Scientist: What kind of surface does this minibinder cover?

Colleague: An arginine-rich face of a sulfurtransferase from a Gammaproteobacteria bacterium, where helices offer hydrophobic patches and loops expose backbone groups. Every structure and effect here is a prediction, with no binding measurements behind it.

Scientist: The target sequence is: MSASSTFTEDGFLRCPQSWSSDLAQEVATTLEIELTDEHWQVIRGVRSFYMRTGKSLSMRPLIRVVRNEVDANLGSSLQLARLFGHRTSRNVAMISGLPKPSDCI

The 75-residue starting binder is: NHIIYLNLLADIEVNGKVIEMPVFVSFDKERLDYDYSDESFKQLLKILKEKGIKYEDEEDVEDELFYAIFEALQQ

Each mutant is built on, and compared with, the best design so far, the template. What does D33L/D57S/E58K do?

Colleague: It is predicted to be helpful, and becomes the template. On the binder's third strand, Asp33 forms a salt bridge with target Arg67 and hydrogen bonds with Ser77; leucine trades these for packing against target Ile63. Binder loop position 57 gives up its bridge to target Lys100, and position 58 has no lasting contact either way. No single swap can take the credit.

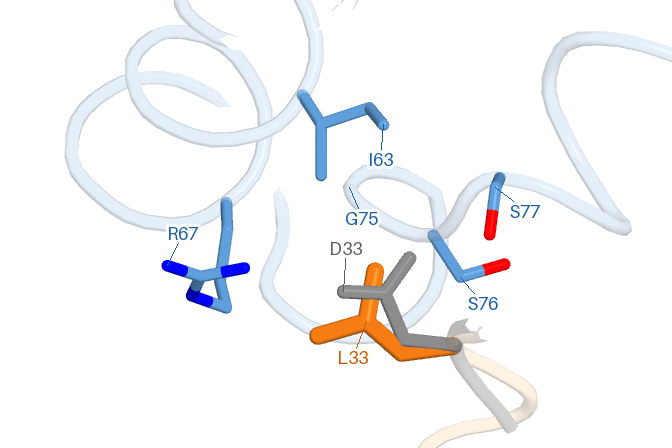
D33L near target Ile63, Arg67 and Ser77, with the old side chain gray, the new one orange and target residues blue. These views use one predicted model apiece and draw its polar contacts as dashes; a bond that most other predictions lack is treated as absent in the text.

Scientist: How about L32Q/D63H/F66W?

Colleague: That is predicted to be very damaging, leaving no reliable binding pose. In the template, binder Leu32 lies against target Leu78. On the binder's second helix, Asp63 hydrogen-bonds to the backbone of target Ser89 and Arg90, while Phe66 nestles among target Met59, Arg60, Ile63 and Ser77. Disturbing any of these could be responsible.

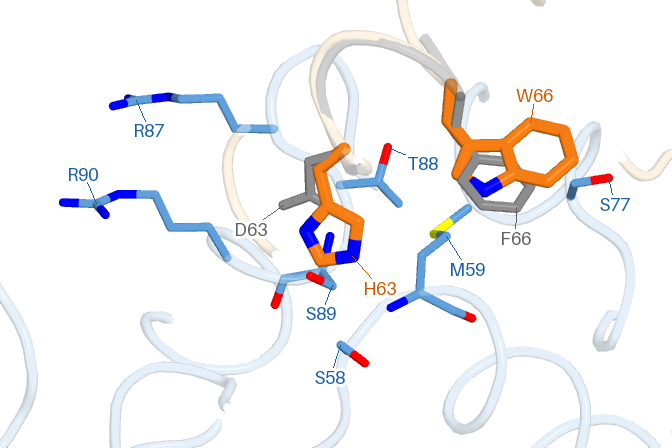
D63H and F66W, overlaid on the template's pose, near target Met59, Ser89 and Arg90.

Scientist: And D35E/D60E/D63Q?

Colleague: These swaps are expected to reduce affinity sharply, and the binder cannot be placed with confidence. Its Asp35 ordinarily pairs with target Arg60, and its Asp60 with target Arg90 and Lys100. Both stay acidic but lengthen, while position 63 also loses its charge, so reach or charge may be at fault.

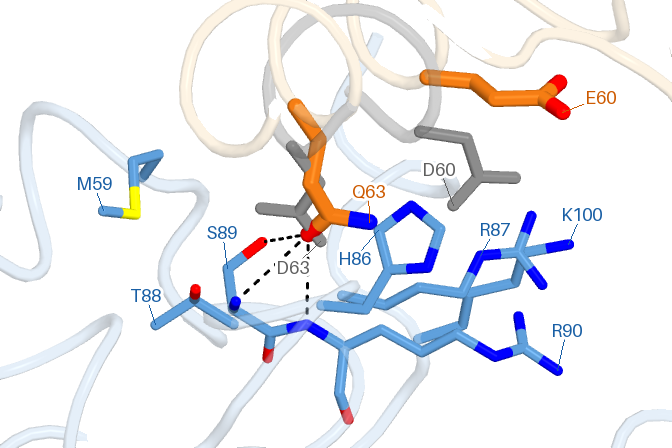
D63Q and D60E beside target Arg87, Ser89, Arg90 and Lys100.

Scientist: What happens with D35Y/E59R/F66N?

Colleague: It is predicted to be very harmful, with no dependable pose. The binder loses an acid facing target Arg60 and the ring at 66. Replacing binder Glu59, near target Ser102 and Asp103, also brings another positive charge toward a largely basic face, which may add to the cost.

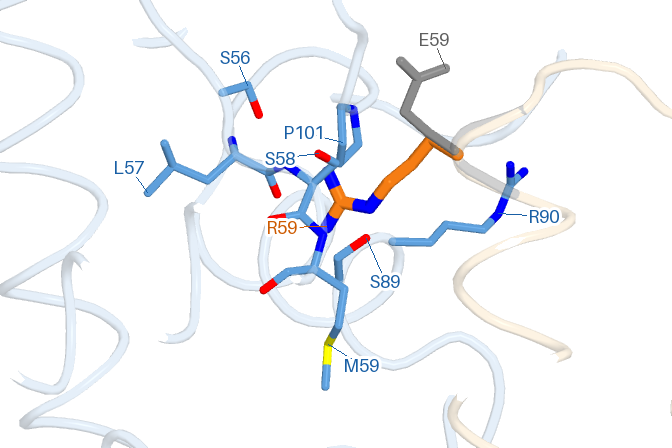
E59R, overlaid on the template's pose, near target Ser58, Arg90 and Pro101.

Scientist: What about L32G/E59S/E64A?

Colleague: This mutant is expected to enhance affinity, and is the new template. Binder Gly32 sheds leucine's packing, and its backbone bonds to target Ser77 and Leu78 instead of Ser76 and Leu78. Binder Ser59 keeps a hydrogen bond to target Asp103 without placing an acid beside it, plausibly easing repulsion. Binder Ala64 largely releases target His86, while binder Phe41 and Lys58 gain contacts with target Ile105 and Asp103, respectively. The individual contributions are unresolved.

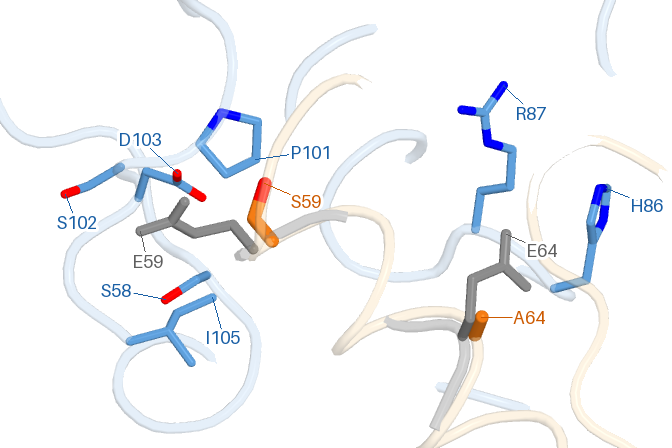
E59S and E64A with target His86, Ser102 and Asp103.

Scientist: How does D35G/K58A/E62S fare?

Colleague: It is predicted to be harmful. Binder Gly35 cannot bridge to target Arg60, and binder Ala58 no longer reaches target Ile105. Binder Glu62 bonds to the backbone of target Met59 and rests against Met59 and Ile105, which serine merely grazes. The shorter side chains probably give up too much contact.

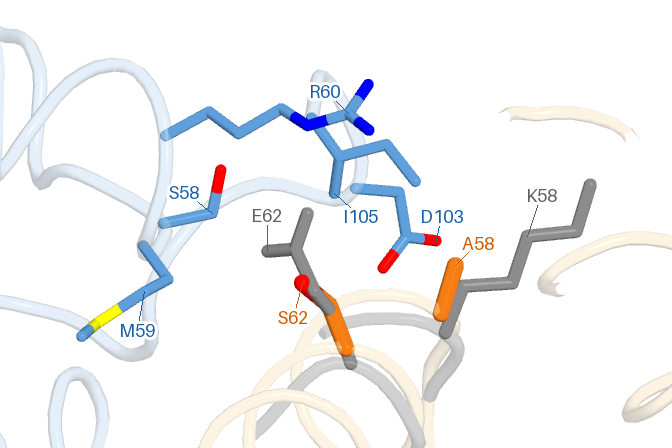
E62S and K58A near target Met59, Asp103 and Ile105.

Scientist: And D38W/F41W/Y67F?

Colleague: The combination is predicted to be tolerated, with no clear change, so the template stays. On the binder's first helix, Trp38 forfeits a salt bridge to target Arg60, while Trp41 still meets target Ile105. Binder Phe67 retains tyrosine's packing against target Ala81, Gly85 and His86, suggesting that the hydroxyl is dispensable.

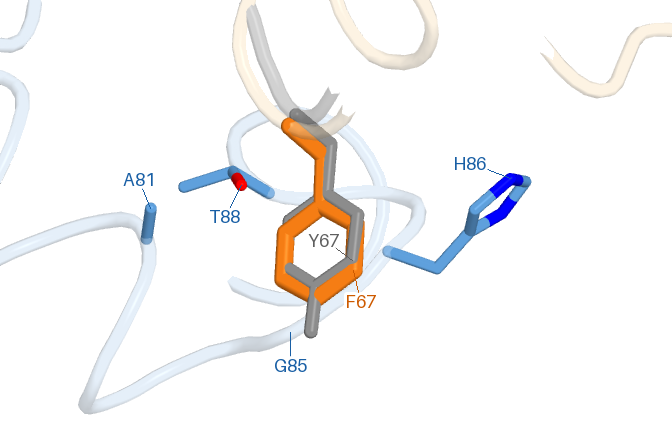
Y67F beside target Ala81, Gly85 and His86.

Scientist: What does L33F/S59T/D63E do?

Colleague: It is predicted to be severely damaging. Binder Phe33 only brushes the target, and binder Lys58 loses packing. Yet binder Thr59 adds hydrogen bonds, and binder Glu63 keeps aspartate's bonds while gaining a bridge to target Arg87. The contacts do not readily explain so large a drop.

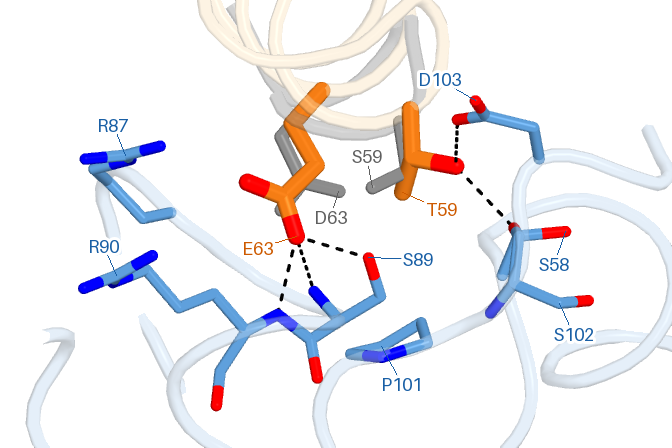
D63E and S59T with target Arg87, Ser89, Arg90 and Asp103.

Scientist: What comes of E56Y/D60I/Y67E?

Colleague: It is expected to reduce affinity greatly. Binder Glu56 bridges to target Arg90 and Lys100, and binder Asp60 to target Arg87 and Arg90; neither replacement holds a contact. Binder Glu67 still touches target His86 but leaves Ala81 and Gly85. Lost charge pairing and lost ring packing may both count.

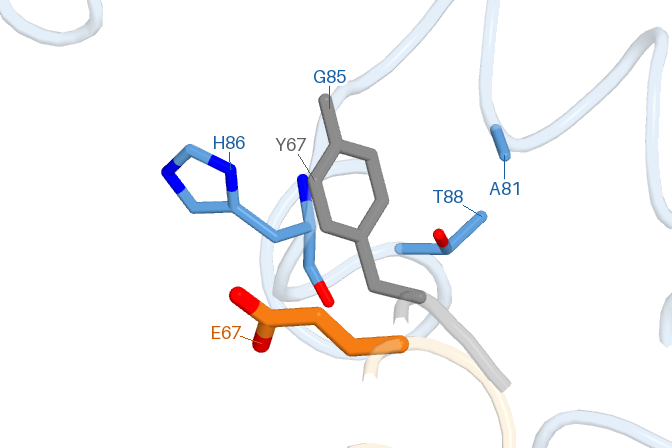
Y67E near target Ala81, Gly85 and His86.

Scientist: How about R31F/Y34H/S59N?

Colleague: This one is predicted to be very harmful, though the contacts offer no clear reason. Binder Phe31 removes a like charge near target Arg67, binder His34 retains tyrosine's contacts with target Ser77 and Leu78, and binder Asn59 adds a bond to target Ser89. Elsewhere, binder Lys58 leaves target Ile105, and binder Glu62 loses its bond to target Met59.

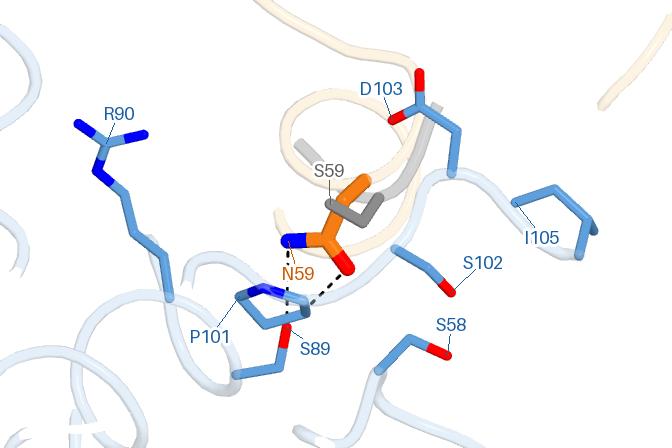
S59N among target Ser89, Pro101 and Asp103.

Scientist: And I4L/L33D/F70Y?

Colleague: Those swaps are predicted to be harmless, but bring no clear gain and are not kept. Binder position 4 stays out of the interface. Restoring binder Asp33 recovers its links to target Arg67 and Ser77, while binder Gly32 loses its backbone bond to that serine, perhaps an even trade. Binder Tyr70 covers target Leu78, Ala81 and Arg82 as phenylalanine does.

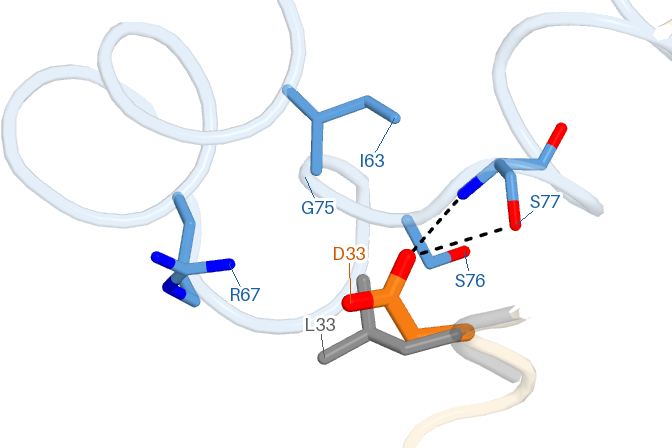
L33D beside target Arg67, Ser76 and Ser77.

Scientist: What happens with S57K/D63S/F66N?

Colleague: It is predicted to be highly damaging, and no trustworthy pose emerges. Binder Ser57 hardly meets the target, so the other swaps seem likelier causes. Serine lacks the charge and reach that binder Asp63 presents to target Ser89 and Arg90, and asparagine offers little of binder Phe66's hydrophobic surface.

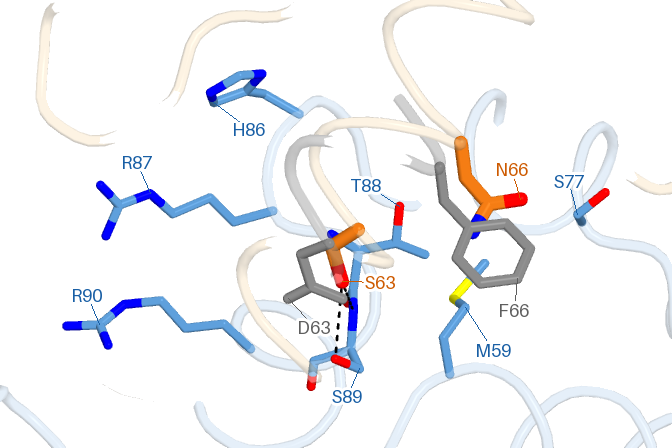
D63S and F66N with target Met59, Ser77, Ser89 and Arg90.

Scientist: How does G32Y/S57E/F70W compare?

Colleague: The mutant is expected to reduce affinity substantially. Binder Tyr32 gains packing against target Leu78 but loses the backbone bond to Ser77. Binder Glu57 reaches target Lys100, and binder Trp70 keeps phenylalanine's partners. Farther away, binder Phe41 and Lys58 let go of target Ile105 and Asp103, respectively, so the added bulk may shift how the binder sits.

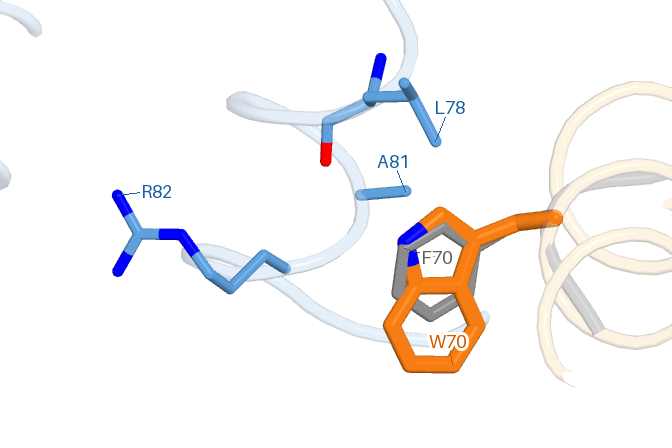
F70W against target Leu78, Ala81 and Arg82.

Scientist: What about L33D/K58E/Y67N?

Colleague: It is predicted to be very harmful. Binder Asp33 regains its polar contacts, as in the harmless mutant containing it, which points toward the other swaps. Binder Glu58 loses target Ile105 and puts an acid near Asp103, while binder Asn67 no longer covers target Ala81 and Gly85.

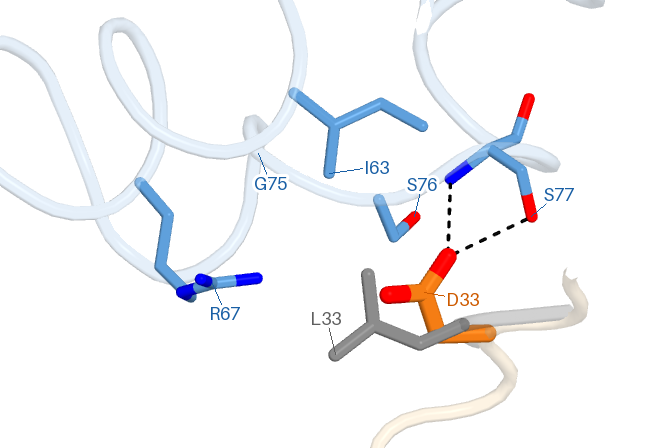
L33D near target Ile63, Arg67 and Ser77.

Scientist: And R31Q/D60N/D63H?

Colleague: Together they are expected to reduce affinity steeply, leaving the pose uncertain. Replacing binder Arg31 removes a like charge near target Arg67, but the other swaps strip two acids from beside target Arg87 and Arg90. That basic stretch probably needs negative partners.

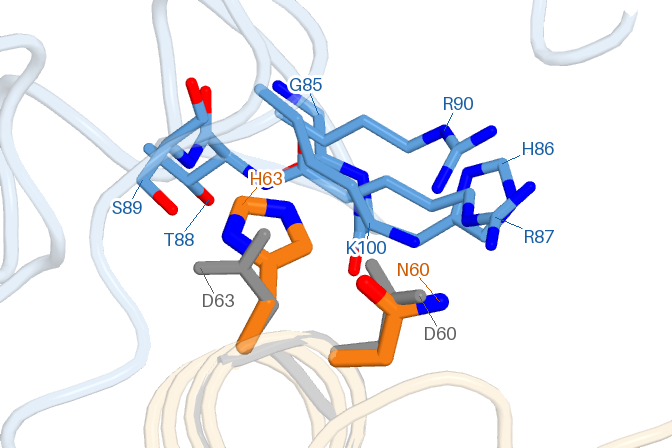
D63H and D60N, overlaid on the template's pose, beside target Arg87, Ser89 and Arg90.

Scientist: What does L33E/A64L/F66G do?

Colleague: It is predicted to be severely damaging. Binder Glu33 exchanges packing against target Ser76 for a bridge to Arg67, and binder Leu64, like alanine, only skims the surface. Glycine erases all of binder Phe66's packing, plausibly leaving a gap beside target Met59 and Ile63. Binder Asp60 also loses its bridge to target Arg90.

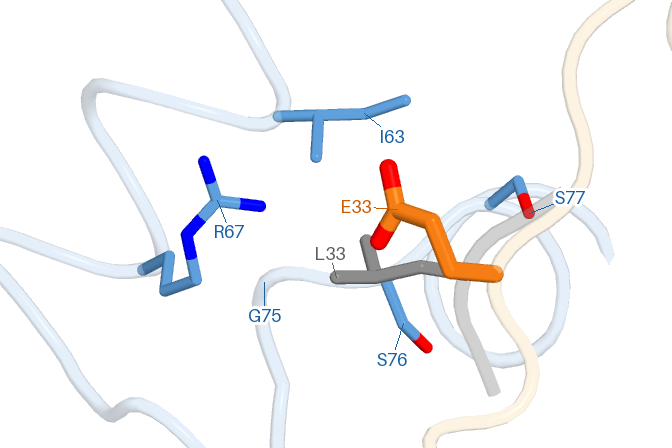
L33E with target Arg67, Ser76 and Ser77.

Scientist: How about D35E/A64M/F70Y?

Colleague: That mutant is predicted to be harmful. Binder Glu35 still pairs with target Arg60, binder Met64 gains packing against target His86 and Arg87, and binder Tyr70 keeps the ring's contacts. However, binder Tyr36 loses its backbone bond to target Arg60, and binder Glu56 switches from target Lys100 to Arg87. With such mixed changes, the cause is unclear.

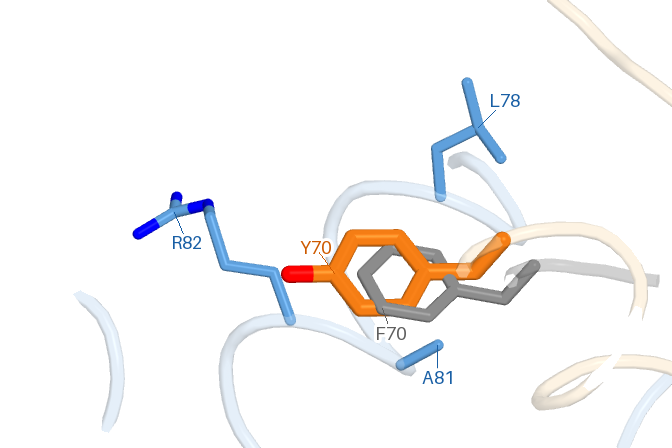
F70Y beside target Leu78, Ala81 and Arg82.

Scientist: And F27N/R31Q/L33P?

Colleague: It is predicted to be damaging. On the binder's second strand, Asn27 loses phenylalanine's contact with target Leu78, while binder Gln31 scarcely reaches target Arg67. Binder Pro33 makes a backbone bond to target Ser77, but its neighbors Gly32 and Tyr34 lose their backbone bonds to the target. Proline's rigid ring may distort the strand.

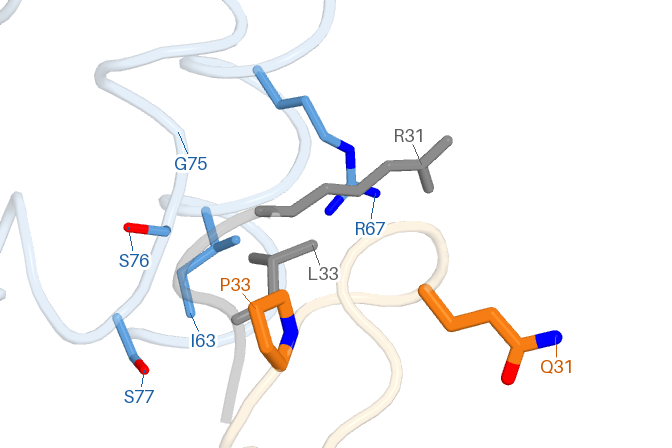
L33P and R31Q near target Arg67, Ser76 and Ser77.

Scientist: Which design is best overall?

Colleague: The one combining D33L/D57S/E58K with L32G/E59S/E64A. Together these swaps are expected to enhance affinity greatly over the start, and the interface is modelled with confidence. Its sequence is: NHIIYLNLLADIEVNGKVIEMPVFVSFDKERGLYDYSDESFKQLLKILKEKGIKYESKSDVEDALFYAIFEALQQ

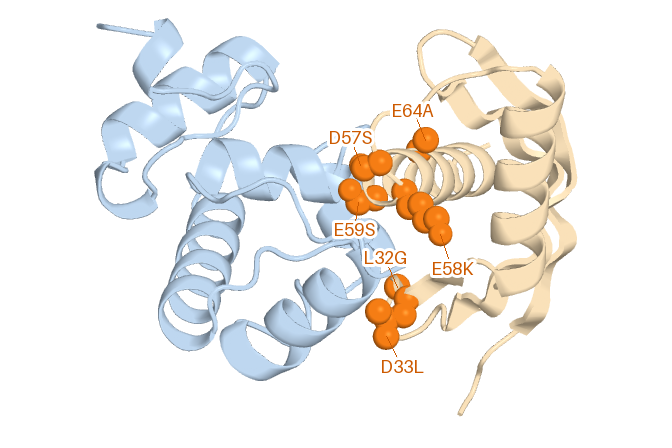
The whole final complex, with the target pale blue, the binder pale orange and side chains that differ from the start as orange spheres.

Scientist: So what does this target want from a binder?

Colleague: The predictions favor a helix that presents both acids and aromatic rings, although grouped swaps make each preference an inference. Binder Asp63 suits the backbone of target Ser89 and Arg90, and every mutant replacing it fares far worse, even with glutamate. Binder Glu56 and Asp60 complement target Arg87, Arg90 and Lys100, while binder Asp35 pairs with target Arg60.

For packing, the predictions favor binder Phe66 against target Met59 and Ile63, with phenylalanine or tyrosine at binder positions 67 and 70 around target Ala81. They also favor a strand whose Gly32 and Tyr34 make backbone bonds to the target's Ser77 and Leu78 segment, and binder Lys58, a small neutral Ser59 and Glu62 along the target's Asp103 and Ile105 tail. Binder position 33 accepts leucine or aspartate.

The changes to avoid are removing or lengthening the acids at binder positions 35, 60 and 63, replacing the rings at 66 or 67 with small or polar nonaromatic side chains, and putting proline in the contacting strand. Tryptophan at 66 or 70 also looks risky.